# Antibody Fv variants against a PhoU domain-containing protein

The target is a PhoU domain-containing protein from Nitrososphaerota.

Target sequence: MAHVAKPLDNTLEAFQNIEDAISDIRSQKNVMTNPAMISDYDKILAYLEKASDDLINAIVIFRRHEGSL

Starting Fv, numbered sequentially along each chain: VH: QVQLQESGPGLVKPSETLSLTCAVSGYSISSGYPWGWIRQPPGKGLEWIGSIYRSGRTSYNPSLKSRVTISVDTSKNQFSLKLSSVTAADTAVYYCAGDPELRLNFDNWGQGTLVTVSS VL: QSVLTQPPSVSAAPGQKVTISCSGSSSNIGDYAVSWYQQLPGTAPKRLIYDDSYRASGIPDRFSGSKSGTSATLGITGLQTGDEADYYCGTYQSGSGFVFGGGTKLEIK

Predicted complex (target, then binder):
């Protein structure tokens, strides 16, 4: 009945949360002056941006089955 | 029904900045991402320029990355392209497009606008 | 010089069938969903196929898409003169974003 789309909805929410985290981290980095912290934030952004891309791929796969779920 | 419409100058001088705006109607631009720009030189193929995501992060074609800026103005329901230091090679039809359902493709396209780079 | 290779042109008579190939690699077609676009003369591109094989809304079932390994194929049956257009494949390329194939011109006799 109503639970066909639940895994897709949860995955879309995860994508949105990661995009929000990326936004927050970029804002904090823009005002940083410590080179070591800037470098660590760049590493974190790289991981989060890859996770965002992977979630997009998962969402596409879910949507192949949107009518079946 | 999402509709996209490009606007901006049709003629740009070499070394100047090409600046285009895409107006989105029938859909709130902040409700779905990404939004992007594609161009097509006369008689040639499609070339993706770049896309912008909800976080403000952008993804740009590596061959253009140093000259491209894409931005969103949610209050006007628009997104924009700036391409700096243009040459005759940048003469093309420019399309805006979107993937608001996030399917890794472009399901909605504007009509395109020709931008000619000439003295 | 796209990383996605399409034949420059194909031709066929009305009523016939044609296929258009899109050849890539594990870093694009192999990992990511393929889409196909039709561009009629003088118009903007229109999405035909998404997610390798699903038809976009309003696209007749004589258009079909498939993928095997690192190659994708657009099939068009029952060719009509209105099918004369340029056809592009597109997908993501790891590390580079979205890429289009070089395009294939379909000529109807």
């Amino acid at each position: 009945m109503a639970h066909v789309a639940k895994p897709l909805d949860n995955t879309l929410e995860a994508f949105q949360n990661i995009e929000d985290a990326i936004s927050d981290i970029r804002s904090q980095k823009n005002v940083m002056t410590n080179p070591a912290m800037i470098s660590d934030y760049d590493k974190i952004l790289a991981y989060l941006e890859k996770a965002s891309d992977d979630l997009i791929n998962a969402i596409v796969i879910f949507r192949r089955h949107e009518g079946s779920l | 029904q999402v509709q996209l419409q490009e606007s901006g100058p049709g003629l740009v001088k070499p070394s100047e900045t090409l600046s285009l705006t895409c107006a989105v109607s029938g859909y709130s631009i902040s409700s779905g991402y990404p939004w992007g720009w594609i161009r097509q030189p006369p008689g040639k193929g499609l070339e993706w320029i770049g896309s912008i995501y909800r976080s403000g992060r952008t993804s740009y074609n590596p061959s253009l990355k140093s000259r491209v800026t894409i931005s969103v103005d949610t209050s006007k329901n628009q997104f924009s392209l700036k391409l700096s230091s243009v040459t005759a090679a940048d003469t093309a039809v420019y399309y805006c497009a979107g993937d608001p359902e996030l399917r890794l493709n472009f399901d909605n396209w504007g009509q395109g606008t020709l931008v000619t780079v000439s003295s | 010089q796209s990383v996605l290779t399409q034949p420059p042109s194909v031709s066929a008579a009305p009523g016939q069938k044609v296929t258009i190939s899109c050849s890539g690699s594990s870093s694009n077609i192999g990992d990511y969903a393929v889409s196909w676009y039709q561009q009629l003369p003088g118009t903007a591109p229109k999405r035909l196929i998404y997610d390798d094989s699903y038809r976009a809304s309003g696209i007749p079932d004589r258009f079909s898409g498939s993928k095997s390994g690192t190659s994708a194929t657009l099939g068009i049956t029952g060719l009509q003169t209105g099918d004369e257009a340029d056809y592009y494949c597109g997908t993501y390329q790891s590390g580079s974003g979205f890429v289009f194939g070089g395009g294939t011109k379909l000529e109807i006799k």

Every structure and ranking here comes from computation, and no affinity is measured.

## CDR-H2, CDR-H3 and the VL loops

The first variant combines VH p.Leu102Pro with VL p.Asp52Asn and p.Phe98Tyr, and it ranks lower than the starting design. Neither has a reliably modelled position on the target, so contacts cannot explain the difference. The starting design remains the reference, the best so far.

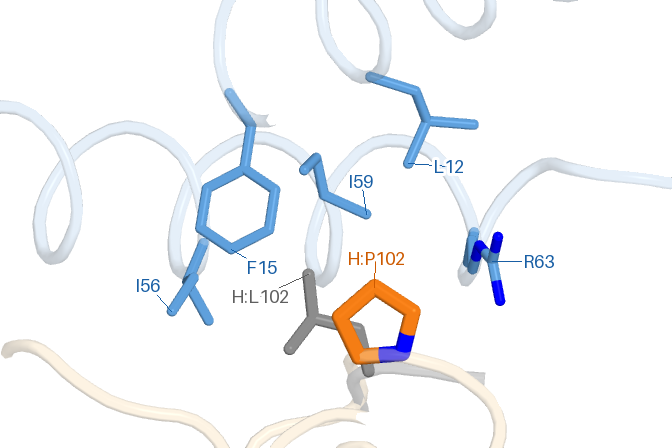
VH p.Leu102Pro with target Leu12, Phe15, Ile56, Ile59 and Arg63, showing the old side chain in gray, the new in orange and the target in blue. These views use one predicted model apiece and draw its polar contacts as dashes; the description keeps to bonds found in a majority of the models.

With VH p.Arg54Lys and VL p.Asp51Ser, predicted affinity falls. One swap keeps a positive charge in CDR-H2 and the other removes a negative charge from CDR-L2, but the binding mode stays uncertain and offers no explanation.

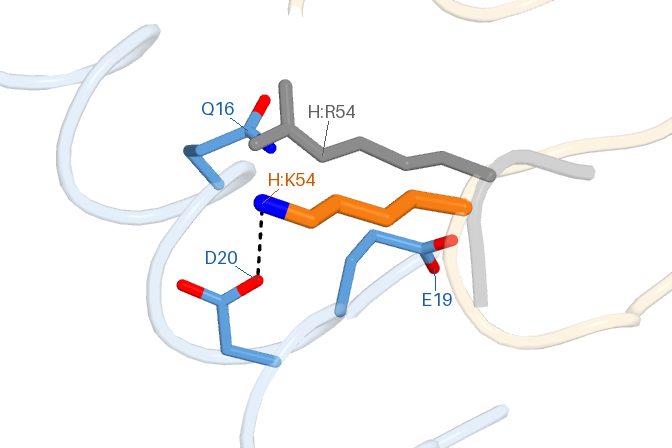
VH p.Arg54Lys with target Gln16, Glu19 and Asp20.

Joining VH p.Arg54Lys to VL p.Ala33Leu and p.Tyr54Asn gives a variant that is expected to be a stronger binder. A defined interface now appears. VH Lys54 forms a salt bridge with target Asp20, VL Leu33 rests against target Val60, Arg63 and Arg64, and VL Asn54 grazes target Ser68. Leucine reaches farther than alanine and plausibly suits the valine and the nonpolar arginine stems. The lysine was also in the preceding variant, so credit goes to the combination, which becomes the reference.

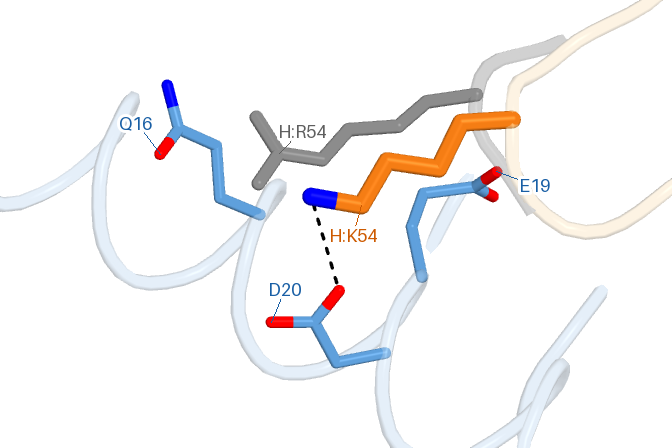
VH p.Arg54Lys beside target Gln16, Glu19 and Asp20.

VH p.Ser55Arg, p.Leu102Pro and p.Arg103Phe together rank lower, and the placement becomes uncertain again. In the reference, VH Ser55 hydrogen-bonds to target Glu19 and nestles against Ile22, VH Leu102 meets target Phe15, and VH Arg103 lies along target Arg63 despite their like charges. Arginine may crowd the serine's site, and proline may distort CDR-H3.

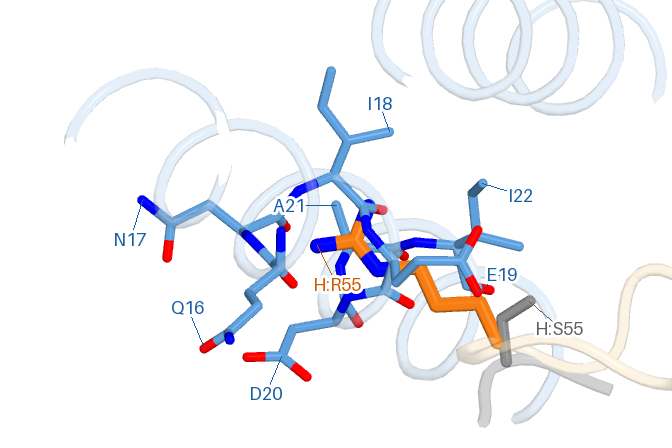
VH p.Ser55Arg, laid onto the earlier design's pose, with target Glu19, Asp20 and Ile22.

Predicted affinity rises with VH p.Tyr53Met, VH p.Asn105Asp and VL p.Asp51Ser. VH Met53 keeps the tyrosine's contact with target Phe15 but not with Ile56, and VH position 105 makes no lasting contact before or after. VL Asp51 only brushed target Arg63, whereas Ser51 hydrogen-bonds to target Glu66, a partner that would repel aspartate. This may help offset VH Tyr33 losing target Phe15 and Gln16, and VL Lys67 nearing the like-charged target Arg64. All three swaps carry forward.

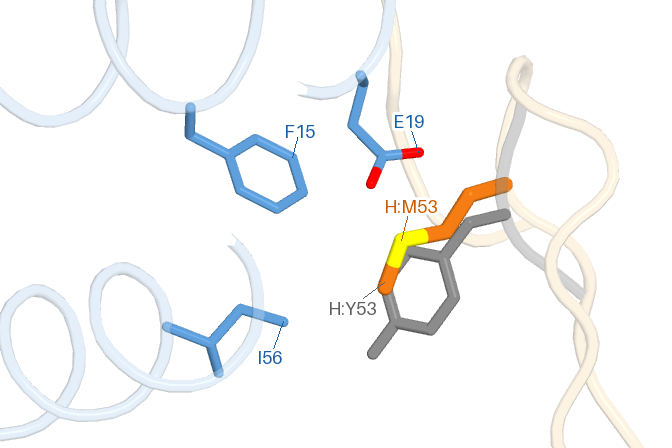
VH p.Tyr53Met with target Phe15, Glu19 and Ile56.

## The VH loops and their VL neighbours

A variant with VH p.Ser31Gln, p.Gly56Ser and p.Arg57Glu is expected to be a weaker binder. VH Arg57 forms salt bridges with target Glu19 and Asp53 and a hydrogen bond with Ser52. Glutamate gives these up and puts a negative charge beside target Asp53, a likely cost. VH Ser56 also loses the glycine's backbone hydrogen bond to target Arg26, and VH Gln31 loses a faint touch on target Gln16. New contacts elsewhere do not compensate.

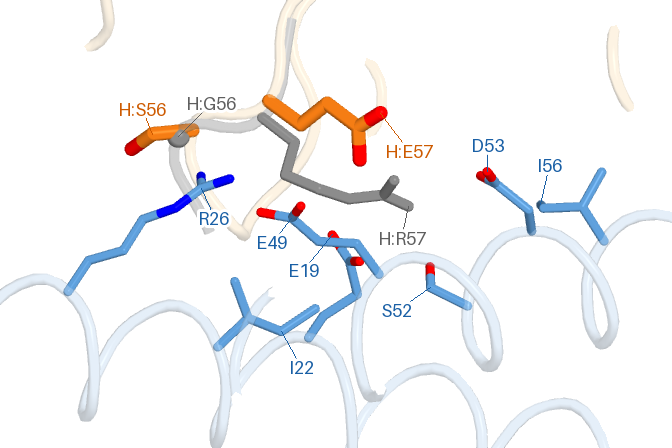
VH p.Arg57Glu and p.Gly56Ser with target Glu19, Arg26, Ser52 and Asp53.

The pair VH p.Ser31Tyr and p.Leu104Tyr ranks far lower, with no dependable docking geometry. VH Ser31 only skims target Gln16, but VH Leu104 sits against the hydrophobic target residues Ile56 and Val60. A longer, polar-tipped ring may fit poorly there, although either tyrosine could be responsible.

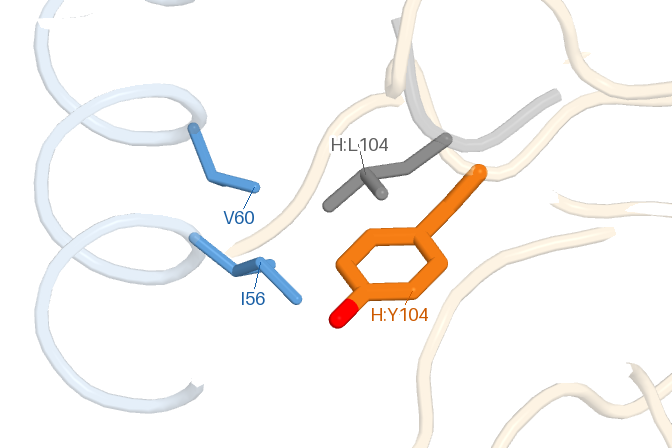
VH p.Leu104Tyr with target Ile56 and Val60.

VH p.Pro100Asn with VL p.Phe98Ile ranks higher and becomes the reference. Neither position steadily contacts the target before or after, so the effect is probably indirect, perhaps through loop shape. VH Gly32 gains a backbone hydrogen bond to target Gln16, VH Tyr33 settles against target Leu12 and Phe15, and VL Lys67 is no longer close to target Arg64.

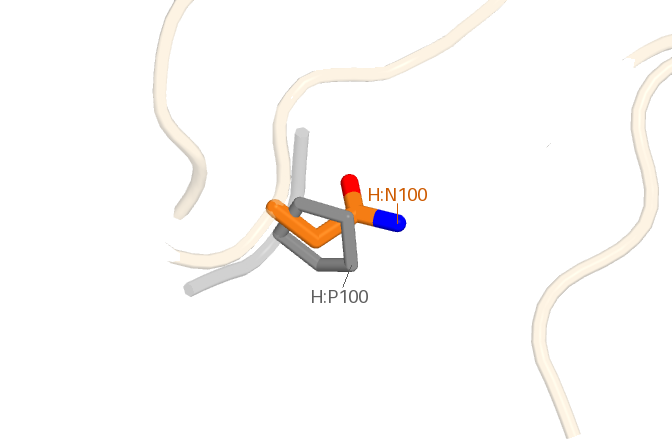
VH p.Pro100Asn, with no target residue near enough to draw.

For VH p.Arg57Val plus VL p.Tyr50Ser, predicted affinity falls sharply. VH Val57 still touches target Glu49, but this short hydrocarbon cannot replace arginine's bonds to target Glu19, Ser52 and Asp53. In the VL framework, Ser50 loses the tyrosine's light touch on target Glu66, and neighbouring VL Ser51 loses its hydrogen bond to that residue. Both regions may contribute to the drop.

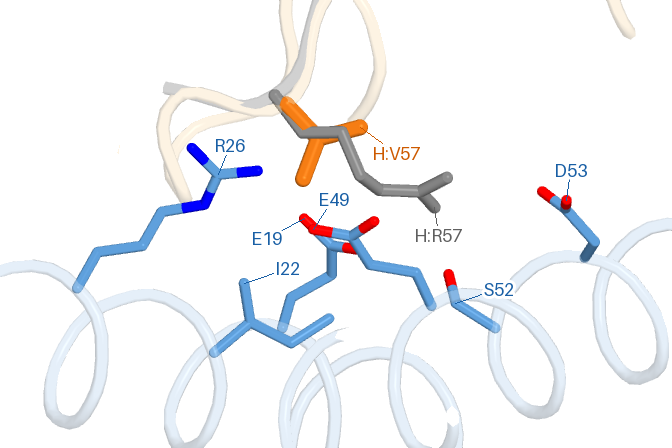
VH p.Arg57Val with target Glu19, Glu49, Ser52 and Asp53.

VL p.Asp31Ser and p.Leu33Met yield what is expected to be a weaker binder. The hydrogen bond from VL position 31 to target Arg64 survives, as it uses the backbone. VL Met33 stays against target Arg63 and Arg64 but loses Val60. Leucine's branched shape may fit better, or removing a negative charge near the arginines may matter.

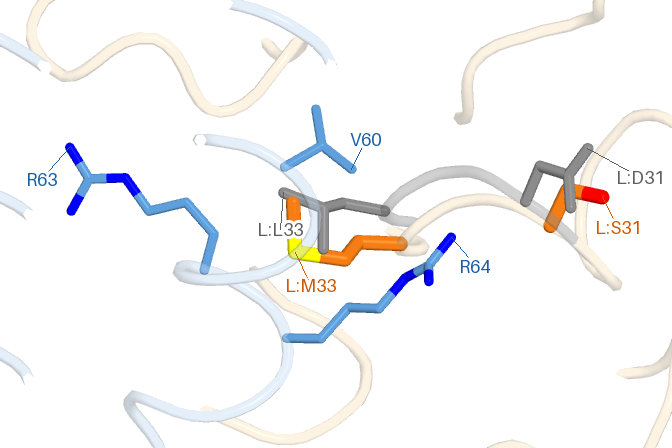
VL p.Leu33Met and p.Asp31Ser with target Val60, Arg63 and Arg64.

Combining VH p.Gly32Tyr and p.Arg57Lys ranks far lower. VH Lys57 keeps the salt bridge to target Asp53, but loses the one to Glu19 and the hydrogen bond to Ser52. Charge alone seems not to replace arginine's broad guanidinium group. VH Tyr32 also loses the glycine's backbone bond to target Gln16, and hydrogen bonds from VH Lys54 and Gly56 disappear, so the cause may be shared.

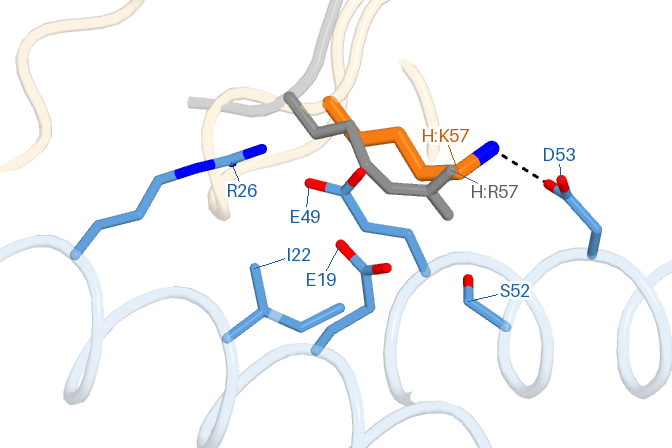
VH p.Arg57Lys with target Glu19, Ser52 and Asp53.

Predicted affinity falls steeply with VH p.Ser31Asp, p.Arg103Lys and p.Leu104Ile. VH Asp31 grazes target Gln16 just as serine does. VH Lys103 remains beside the like-charged target Arg63 but lacks arginine's salt bridge to Glu66. VH Ile104, branching nearer the backbone than leucine, hardly reaches target Ile56 and Val60. VH Gly32 and Tyr33 lose contacts too, suggesting that even conservative swaps can loosen several loops.

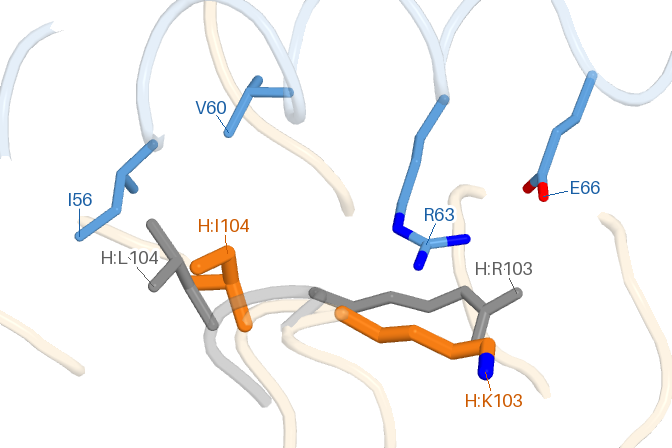
VH p.Arg103Lys and p.Leu104Ile with target Ile56, Val60, Arg63 and Glu66.

## CDR-H1, CDR-L1 and nearby loops

The variant carrying VH p.Pro34Phe and VL p.Ala56Pro is expected to be a stronger binder. VH Pro34 has no steady partner, whereas phenylalanine reaches target Ile56, plausibly covering more hydrophobic surface. VH Lys54 also gains packing and a hydrogen bond to the backbone of target Gln16. VL position 56 makes no persistent contact either way, though an indirect role is possible. Both swaps enter the reference.

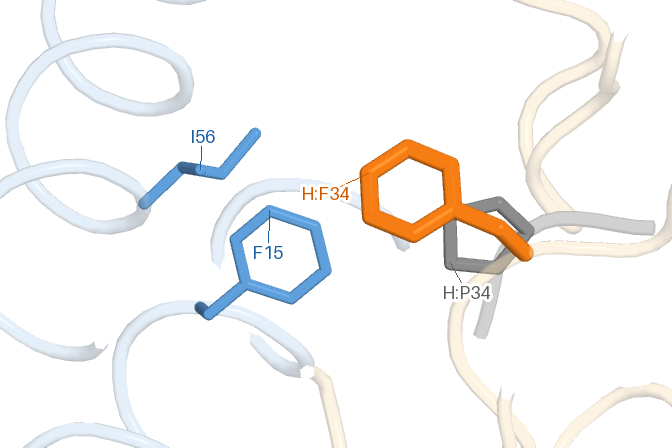
VH p.Pro34Phe with target Phe15 and Ile56.

VL p.Leu33Ile with p.Ser51Arg ranks much lower. VL Leu33 now lies against target Arg63 and Arg64, while isoleucine only brushes Arg64. VL Arg51 touches target Glu66 but loses serine's hydrogen bond and forms no salt bridge, so opposite charges appear to need the right geometry too. VH Leu104 also slips off target Ile56.

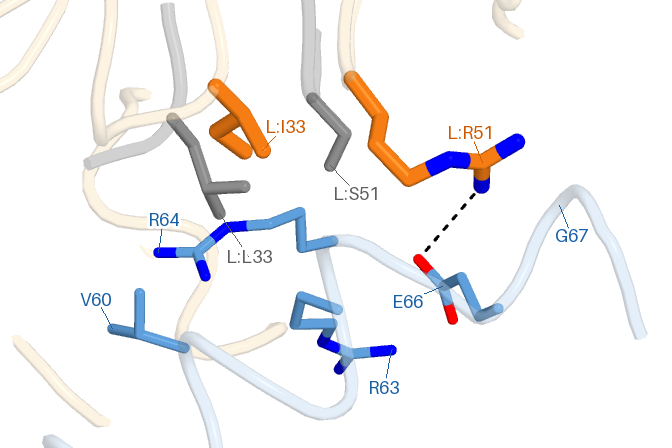
VL p.Ser51Arg and p.Leu33Ile with target Arg63, Arg64 and Glu66.

With VH p.Tyr33Arg and p.Arg57Asn, predicted affinity falls heavily and the complex cannot be placed with confidence. VH Tyr33 covers target Leu12, Phe15 and Gln16, a largely nonpolar patch that probably suits a charged residue poorly. Asparagine at VH position 57 is neutral and likely too short to span target Glu19 and Asp53.

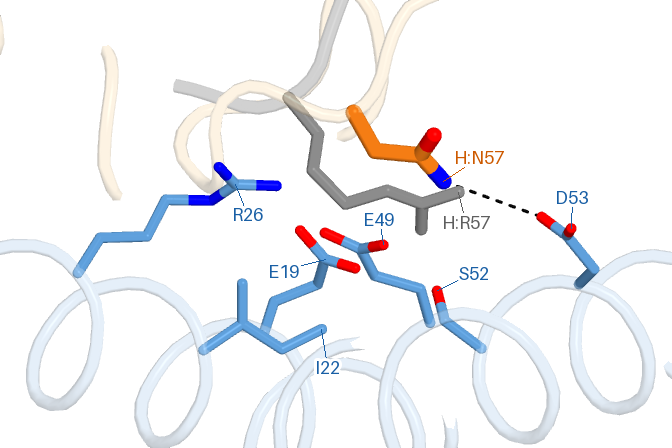
VH p.Arg57Asn with target Glu19, Ser52 and Asp53.

VH p.Arg57Trp, VL p.Asp31Trp and VL p.Tyr32Leu make a variant expected to be a far weaker binder, again without a trustworthy pose. Tryptophan cannot supply the salt bridges of VH Arg57. In the reference, VL Asp31 bonds to target Arg64 through its backbone and VL Tyr32 skims target Asn57 and Val60, so added bulk in CDR-L1 may also interfere.

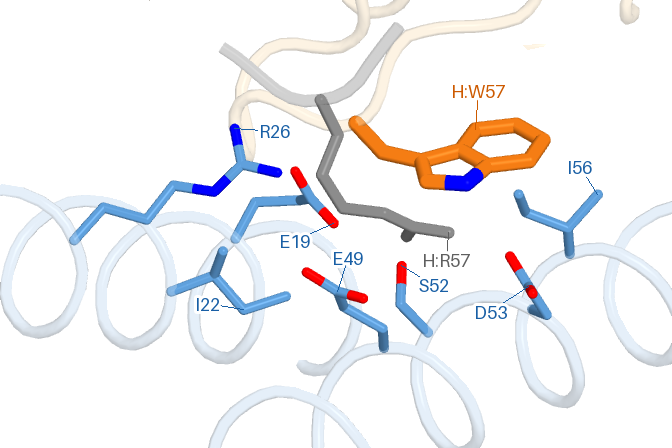
VH p.Arg57Trp, laid onto the earlier design's pose, with target Glu19, Ser52 and Asp53.

The set VH p.Gly32Leu, VH p.Arg103Tyr and VL p.Ser51Asp ranks far lower. VH Tyr103 relieves the like-charge pairing with target Arg63 and hydrogen-bonds to it and to Glu66, but gives up the salt bridge. VL Asp51 replaces serine's hydrogen bond with likely repulsion from target Glu66. VH Leu32 loses the backbone bond to target Gln16, and VH Ser31 and Lys54 also lose contacts there.

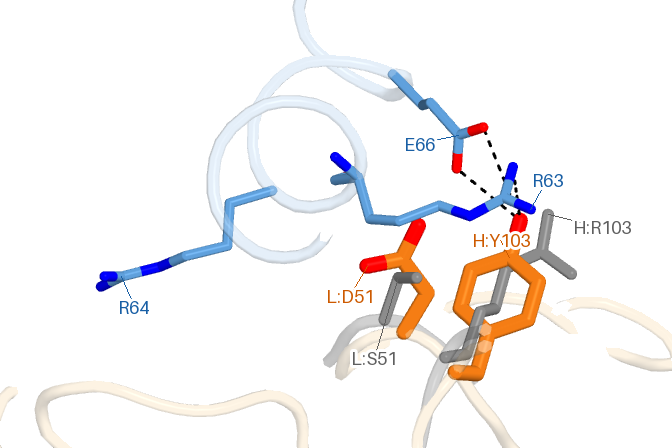
VH p.Arg103Tyr and VL p.Ser51Asp with target Arg63, Arg64 and Glu66.

Predicted affinity falls markedly for VH p.Tyr33Glu with VL p.Leu33Tyr, and the binding mode is unresolved. Glutamate would put a charge where the VH tyrosine ring meets target Leu12 and Phe15. Tyrosine may be too bulky for the VL leucine's place against target Arg63 and Arg64.

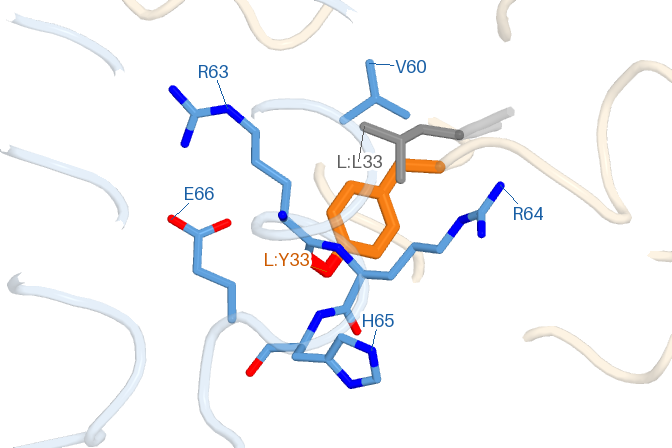
VL p.Leu33Tyr with target Val60, Arg63 and Arg64.

## The interface as a whole

The best design is the reference formed by adding VH p.Pro34Phe and VL p.Ala56Pro. It also retains VH Met53, Lys54, Asn100 and Asp105, and VL Leu33, Ser51, Asn54 and Ile98. It ranks far higher than the start and has a confidently predicted interface.

Final Fv: VH: QVQLQESGPGLVKPSETLSLTCAVSGYSISSGYFWGWIRQPPGKGLEWIGSIMKSGRTSYNPSLKSRVTISVDTSKNQFSLKLSSVTAADTAVYYCAGDNELRLDFDNWGQGTLVTVSS VL: QSVLTQPPSVSAAPGQKVTISCSGSSSNIGDYLVSWYQQLPGTAPKRLIYSDSNRPSGIPDRFSGSKSGTSATLGITGLQTGDEADYYCGTYQSGSGIVFGGGTKLEIK

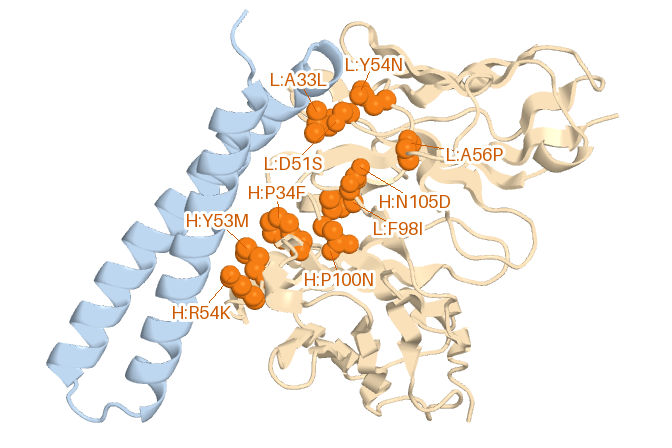
The final complex, with the target pale blue, the binder pale orange and side chains that differ from the start as orange spheres.

Because swaps come in groups, the preference at any single position is an inference. The predictions favor aromatic and aliphatic side chains over the target's helical patch of Leu12, Phe15, Ile56, Ile59 and Val60, supplied by VH Tyr33, Phe34, Met53, Leu102 and Leu104.

For the acidic region, they favor VH Arg57 bridging target Glu19 and Asp53, and VH Lys54 pairing with target Asp20. Small residues at VH positions 31, 32, 55 and 56 go with backbone hydrogen bonds to target Gln16 and Arg26. Near the target's C-terminus, they favor VL Leu33 against Arg63 and Arg64, with VH Arg103 and the small, neutral VL Ser51 engaging Glu66.

The predictions argue against replacing VH Arg57, placing charge at VH position 33, enlarging VH Gly32 or setting an acid beside target Glu66. They also discourage reshaping the leucines at VH position 104 and VL position 33, where even variants containing isoleucine rank far lower.